Target, bacterial single-stranded DNA-binding protein: MARGFAHATLVGNLTRDPELRQTPNGKSVCQLGVAVGRSYKDASGQWVEATSFFDVVVWGQQGENCAKYLTKGRPVAVEGRLEQRSWEAQDGTRRSKVEIVANLVVFLGSPSGQGGDAGGGGYSGQRSSGYTPPSDLAPANDFKDIDFGEEDDIPF

Starting minibinder: SLAMVRRVQRRLDNPRFRRFMVRYLRREFARTMDDRLFARLSDRDIDLFYQLLARDVMRYLRWRHDNQ

The two are predicted to dock like this:
């Protein structure tokens, strides 16, 4: 069976406060709405704005942290996979949408002396090949997907 | 090959390359993204975004290797 590859990386702003929920199995899931805008000049020299809106799903502890620390308007970056969901609406019609299931959500725009001590992400412990990432890129956080503490490495 | 994948990872993590990419991304996105948003992101914010891009590149390379 051939496997596909559908991933996205984006930067944008939250359209609303995060919505944290629990599944029947007790697993946390957080819903984010992310606006991604761009501006460009058209042929007449006038600025035109375009905005896209993305649904982002964040599982587990990372989702709980999103709900705890993020609010409407906050800039974020997201890396994750694209998934299509389908369901039957209350009126009996079939609905579908594409969501981004986050592997990693990074909180942007915080002053480093304020929100950064709440556990930002980053390179607290990469050991591969002796390469050490800059230690002050992000505060320590619960986003362990950026943690380079255990990596498959070979010296260059 | 795995050796190539690991070599790319090392280069993407190189501090000089990361600083270059921060400057490059700042200029490139200022041309195509909402100028007000992108102009307000610090170099640290852009470096964090670069790290997500690098992670996605590595995910693709590993997927390609696994599917050869």
């Amino acid at each position: 069976m051939a496997r596909g590859f559908a991933h996205a990386t984006l930067v944008g702003n939250l359209t609303r406060d995060p919505e944290l929920r629990q599944t029947p199995n007790g697993k946390s899931v957080c819903q984010l709405g992310v606006a991604v805008g761009r501006s460009y000049k058209d042929a007449s020299g006038q600025w035109v704005e375009a905005t896209s809106f993305f649904d982002v799903v964040v599982w587990g502890q990372q989702g709980e942290n999103c709900a705890k620390y993020l609010t409407k308007g906050r800039p974020v970056a997201v890396e994750g996979r694209l998934e299509q969901r389908s369901w039957e609406a209350q009126d009996g019609t079939r609905r579908s949408k594409v969501e981004i299931v986050a592997n990693l959500v990074v909180f942007l725009g915080s002053p480093s002396g304020q929100g950064g001590d709440a556990g930002g992400g980053g390179y607290s412990g990469q050991r591969s090949s002796g390469y050490t990432p800059p230690s002050d890129l992000a505060p320590a956080n619960d986003f362990k997907d950026i943690d380079f503490g255990e990596e498959d490495d070979i010296p260059f | 090959s795995l050796a190539m994948v690991r070599r790319v990872q090392r280069r993407l993590d190189n501090p000089r390359f990361r600083r270059f990419m921060v400057r490059y991304l700042r200029r490139e996105f200022a041309r195509t993204m909402d100028d007000r948003l992108f102009a307000r992101l610090s170099d640290r914010d852009i470096d964090l975004f670069y790290q997500l891009l690098a992670r996605d590149v590595m995910r693709y390379l590993r997927w390609r290797h696994d599917n050869q």

All structures and binding effects here are computed predictions, not experimental measurements.

## Mutant 1

Problem: What does p.Arg26Lys+p.Arg40Gln, in binder helices 2 and 3, do?

Solution: The pair is predicted to boost binding and becomes the current lead. Neither arginine holds a steady contact, nor does Lys26, but in a shifted pose Gln40 hydrogen-bonds to target Asn13 and rests on Pro75. Its amide may explain the gain, though neither mutation is tested alone.

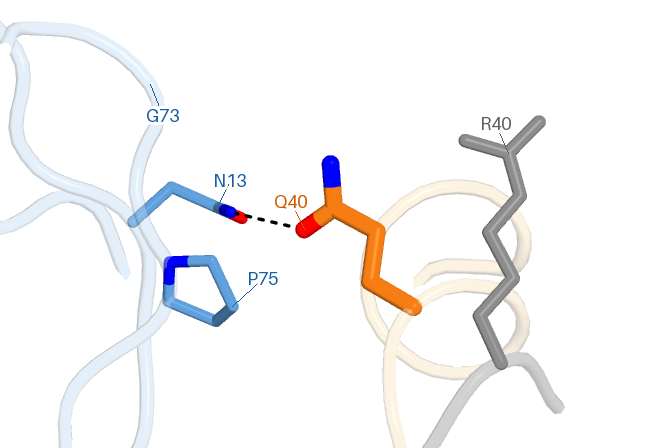
p.Arg40Gln (old side chain gray, new orange) near target Asn13 and Pro75 (blue), with the old binder overlaid on the new pose. These views use one predicted model apiece and draw its polar contacts as dashes; a bond that most other predictions lack is treated as absent in the text.

## Mutant 2

Problem: How does p.Leu48Ala in helix 4 fare?

Solution: Predicted affinity is about the same, and Leu48 stays. Leucine lies against target Val106, Leu108 and Tyr131, while alanine only grazes the first two, so this packing seems dispensable.

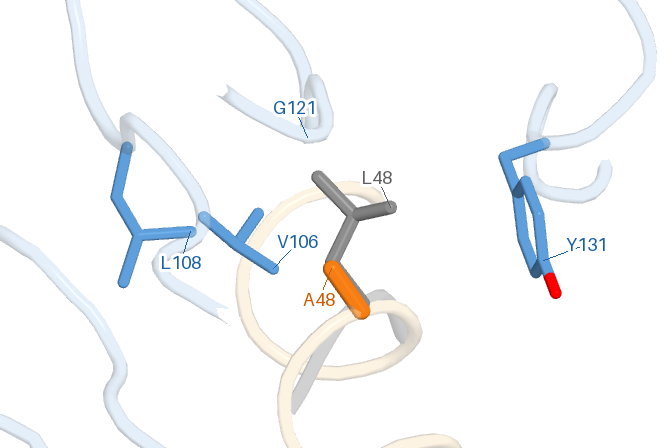
p.Leu48Ala beside target Val106, Leu108 and Tyr131.

## Mutant 3

Problem: What follows from p.Asp34Glu, in the loop before helix 3?

Solution: It is predicted to weaken binding. Aspartate sits against target Gly37, whereas glutamate just brushes Ser39. The pose shifts, and binder Thr32 and Gln40 lose their hydrogen bonds to the target. With charge unchanged, the extra length is probably responsible.

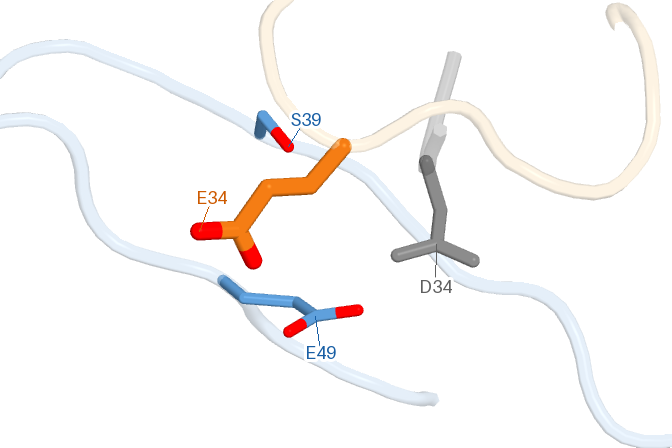
p.Asp34Glu near target Ser39 and Glu49, with the old binder overlaid on the new pose.

## Mutant 4

Problem: What about p.Asp34His at the same position?

Solution: Predicted affinity is far lower. Histidine removes a negative charge near target Glu49, yet no reliable pose emerges. Together with the glutamate result, this suggests the loop prefers a short side chain.

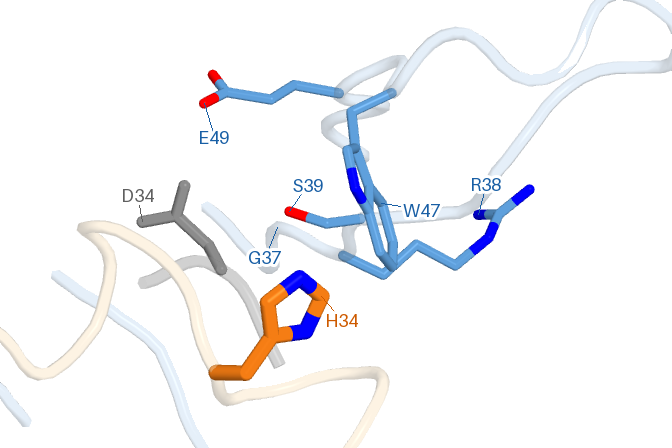
p.Asp34His overlaid on the earlier pose, near target Gly37, Ser39 and Glu49.

## Mutant 5

Problem: How does p.Arg11Ile+p.Arg18Ala, in helices 1 and 2, compare?

Solution: This mutant is expected to be a much weaker binder and cannot be placed with confidence. Isoleucine cannot keep Arg11's salt bridge to target Asp153, but the paired change leaves each mutation's share unclear.

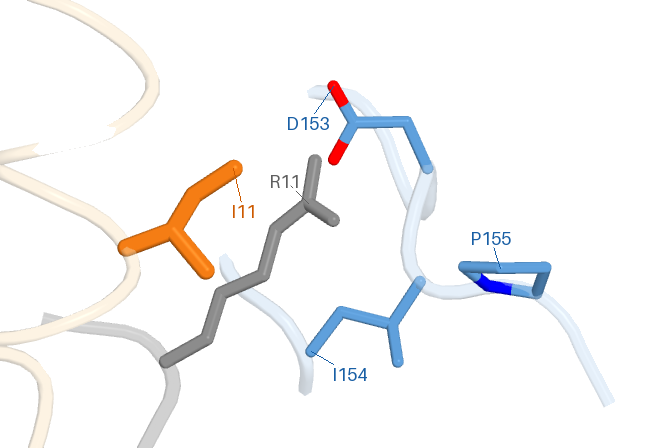
p.Arg11Ile overlaid on the earlier pose, near target Asp153, Ile154 and Pro155.

## Mutant 6

Problem: What does p.Arg18Ala do alone?

Solution: It is predicted to diminish binding sharply, again without a dependable pose. In the current lead, Arg18 only skims target Tyr131, Thr132 and Pro134, so its contacts do not explain the loss.

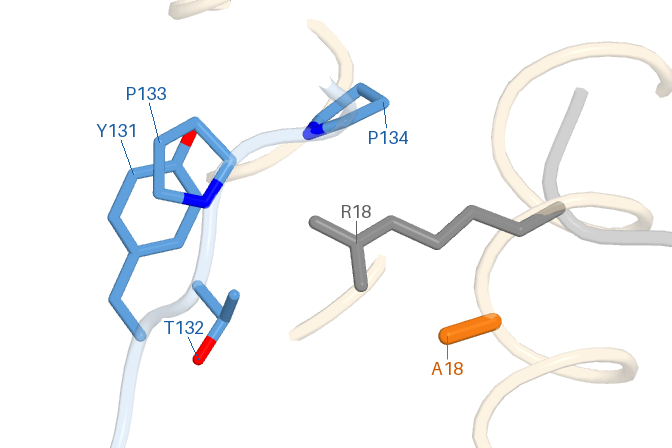
p.Arg18Ala overlaid on the earlier pose, near target Tyr131, Thr132 and Pro134.

## Mutant 7

Problem: How does helix 4 respond to p.Leu52Trp?

Solution: Predicted affinity is much lower, and the pose is uncertain. Leu52 nestles among target strand residues Ala77, Val78, Glu79, Leu104 and Val106, a site probably too tight for an indole ring.

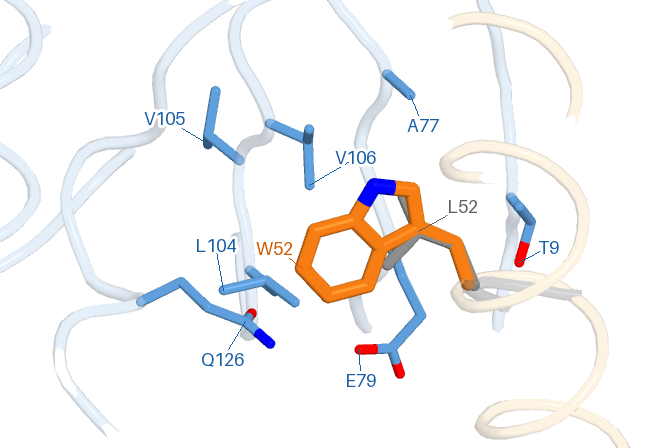
p.Leu52Trp overlaid on the earlier pose, near target Ala77, Glu79, Leu104 and Val106.

## Mutant 8

Problem: What is the effect of p.Asp47Gly in helix 4?

Solution: It is predicted to strengthen binding and joins the current lead. Aspartate hydrogen-bonds to target Tyr131 and touches Pro134, while glycine hardly reaches Phe143. However, the pose shifts: binder Arg44 meets target Ala140, binder Gln51 meets target Ala138, and binder Arg55 forms a salt bridge with target Asp136. Losing a carboxylate may let the target's acidic tail settle closer.

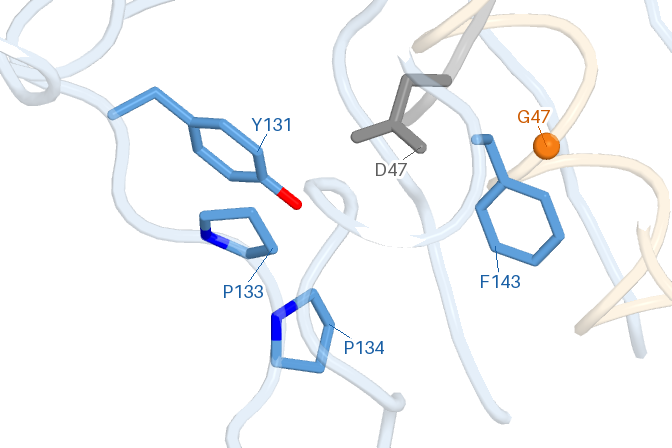
p.Asp47Gly with target Tyr131, Pro134 and Phe143.

## Mutant 9

Problem: How does p.Leu52Trp fare with Gly47 in the binder?

Solution: Again, it is expected to be a far weaker binder, with no trustworthy pose. Leucine still contacts target Ala77, Val78, Glu79 and Val106, now joined by Leu137, so crowding remains the likely cause.

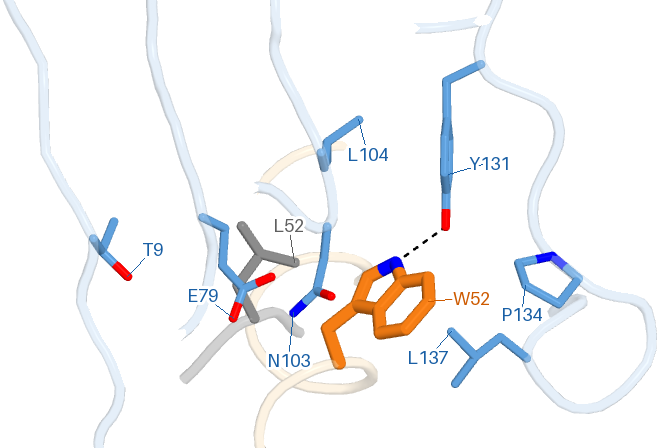
p.Leu52Trp among target Glu79, Leu104 and Leu137.

## Mutant 10

Problem: What happens with p.Phe17Arg in helix 2?

Solution: The mutation is predicted to diminish binding. Phenylalanine rests on target Pro155, and arginine reaches Ile154 and Phe156 too. The wider contact does not explain the decline, though these nonpolar neighbors may suit a ring better than a charge.

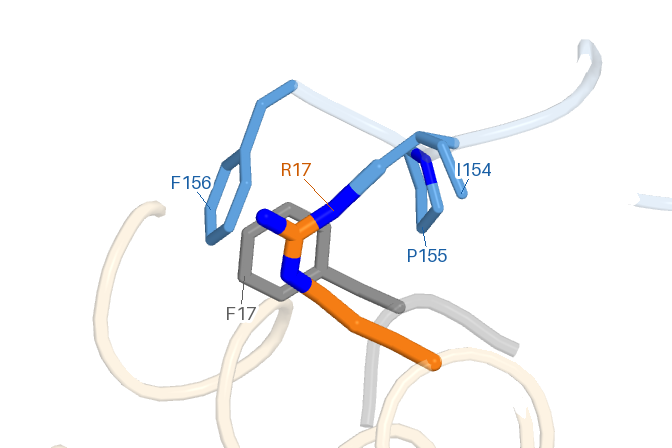
p.Phe17Arg beside target Ile154, Pro155 and Phe156.

## Mutant 11

Problem: What does p.Gly47Tyr do in helix 4?

Solution: Predicted affinity holds level, so Gly47 remains. Tyrosine adds packing against target Ala140 and Phe143 without evident benefit. Since both residues serve, the earlier gain probably reflects losing the acid more than shrinking the side chain.

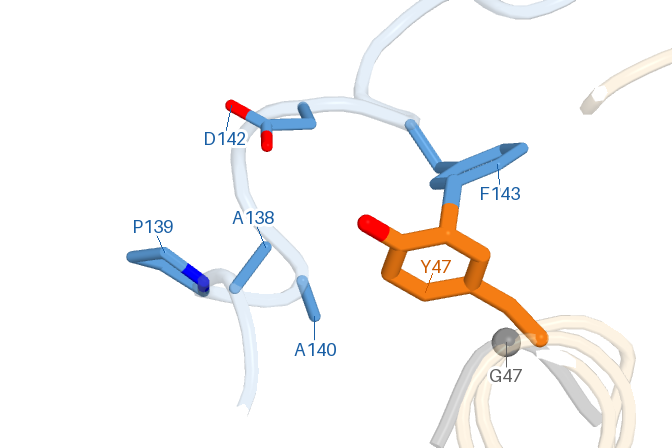
p.Gly47Tyr beside target Ala140 and Phe143.

## Mutant 12

Problem: How does p.Asn14Gln+p.Arg23Lys, in a loop and helix 2, compare?

Solution: It is expected to bind about equally well and is not kept. Binder position 14 makes no lasting contact either way. Position 23 trades target Ile146 and Asp147 for Phe148 and a salt bridge to Glu151, keeping a positive charge by the acidic tail.

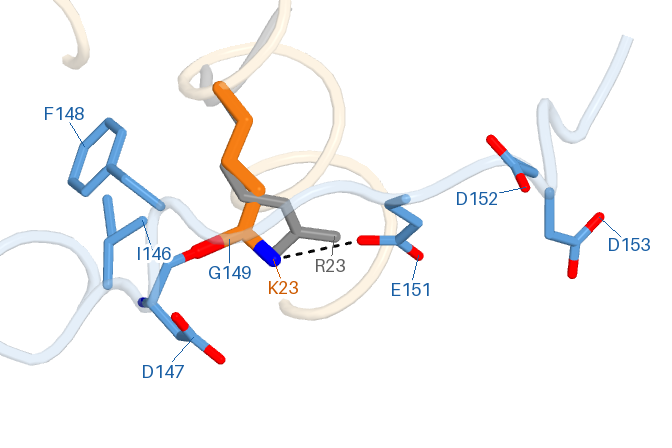
p.Arg23Lys near target Ile146, Asp147, Phe148 and Glu151.

## Mutant 13

Problem: What comes of p.Arg36Met in helix 3?

Solution: It is predicted to weaken binding greatly. Neutral methionine loses arginine's salt bridge to target Glu49, and binder Gln40 lets go of target Asn13 and Pro75. The charge pair may hold this helix in position.

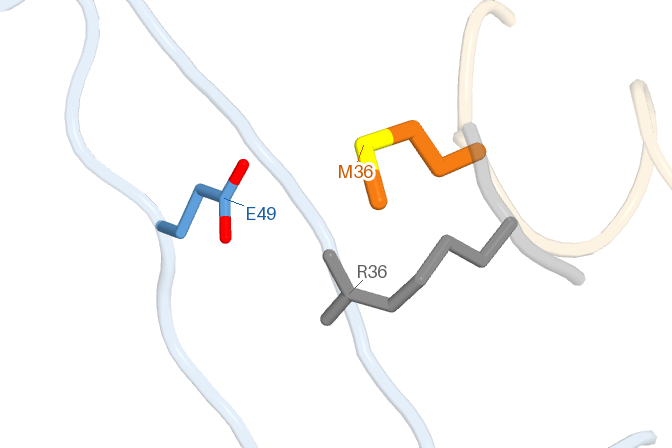
p.Arg36Met with target Glu49.

## Mutant 14

Problem: What does p.Asp56His change in helix 4?

Solution: Predicted affinity is higher, making this the current lead. Aspartate hydrogen-bonds to target His7 and Thr9; histidine keeps the Thr9 bond and lies against Phe5, His7 and Ala8. Its ring plausibly suits this site by combining polarity with a packing surface. Elsewhere, binder Phe17 and Arg23 gain contact with target Phe156 and Phe148, respectively.

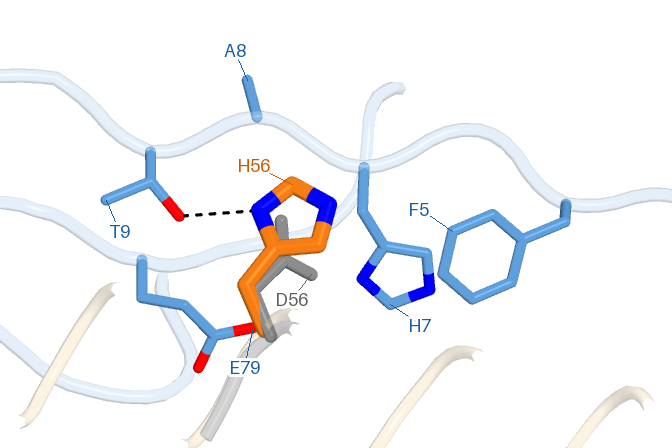
p.Asp56His among target Phe5, His7, Ala8 and Thr9.

## Mutant 15

Problem: What about p.Asp45Gln+p.Arg59Tyr, both in helix 4?

Solution: A much weaker binder is expected, with no convincing pose. Asp45 touches target Leu108 and hydrogen-bonds to the Gly109 backbone, while binder Arg59 forms a salt bridge with target Glu79. Disturbing either site, or both, could be responsible.

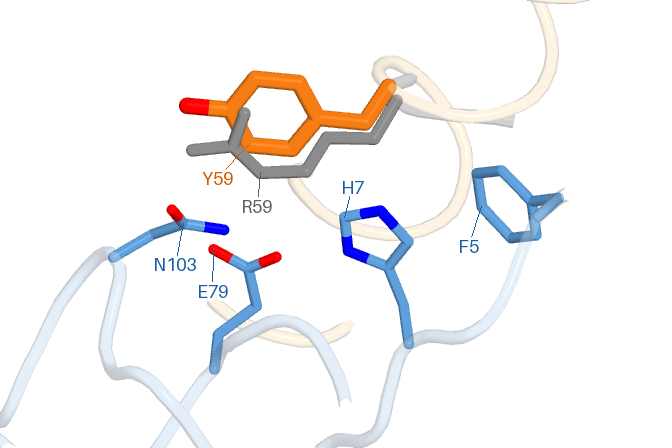
p.Arg59Tyr overlaid on the earlier pose, near target Phe5, Glu79 and Asn103.

## Mutant 16

Problem: How does p.Phe49Ile in helix 4 perform?

Solution: Predicted binding is essentially unchanged, and Phe49 stays. Its ring covers target Thr9, Leu10 and Val11, whereas isoleucine meets Val11 and Leu108 in a shifted pose. Either hydrophobic shape apparently suffices.

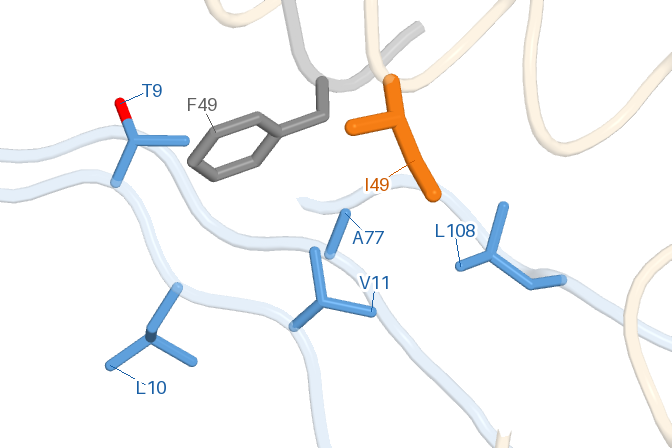
p.Phe49Ile near target Thr9, Leu10, Val11 and Leu108.

## Mutant 17

Problem: What results from p.Asp35Pro in helix 3?

Solution: Predicted affinity is similar, so the current lead stands. Neither residue steadily engages the target, and proline is often tolerated at the start of a helix.

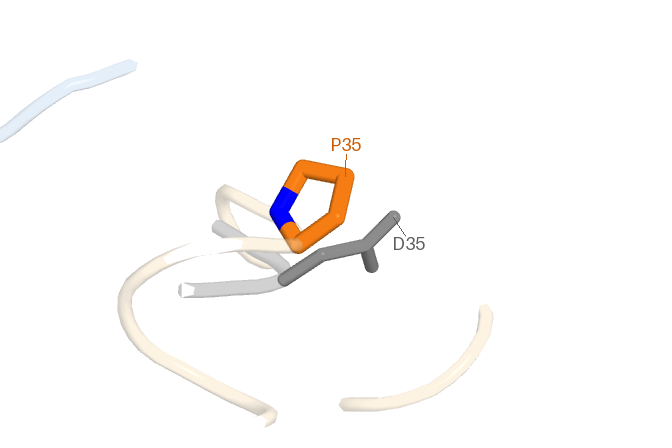
p.Asp35Pro, with no target residue near enough to draw.

## Mutant 18

Problem: What does p.Arg59Leu do in helix 4?

Solution: It is expected to be a comparable binder, and Arg59 is retained. Leucine still lies against target Phe5 and Glu79 but gives up Asn103 and the Glu79 salt bridge. That bridge seems optional, although a regained backbone hydrogen bond between binder Thr32 and target Ser39 may compensate.

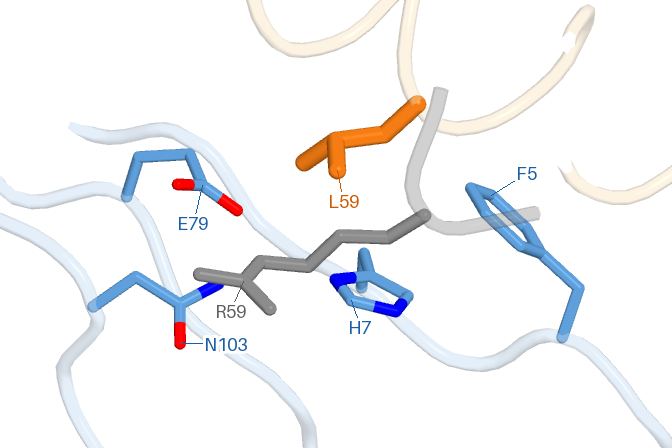
p.Arg59Leu beside target Phe5, Glu79 and Asn103.

## What the predictions favor

The best design is mutant 14, carrying p.Arg26Lys+p.Arg40Gln+p.Asp47Gly+p.Asp56His. Its interface is modelled with confidence, and its predicted affinity is far higher than the starting minibinder's.

Final sequence: SLAMVRRVQRRLDNPRFRRFMVRYLKREFARTMDDRLFAQLSDRDIGLFYQLLARHVMRYLRWRHDNQ

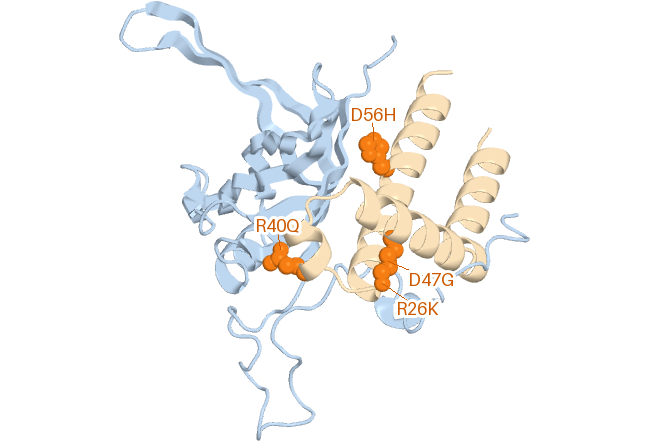
The final complex, with the target pale blue, the binder pale orange and side chains changed from the start as orange spheres.

The predictions favor laying binder helix 4 across the target's strands, with leucine at 52, a hydrophobic residue at 49, and histidine at 56 for both packing and hydrogen bonding. Binder position 47 does better uncharged, whether small or aromatic. In helix 3, they favor Arg36 opposite target Glu49 and probably Gln40 opposite target Asn13. Facing the target's tail, they favor keeping binder Phe17 and Arg18.

Binder positions 35, 48 and 59 each tolerate the single substitution tried. The binder changes to avoid are tryptophan at 52, larger replacements for Asp34, arginine at 17, removal of Arg18 or Arg36, and Gln45 combined with Tyr59.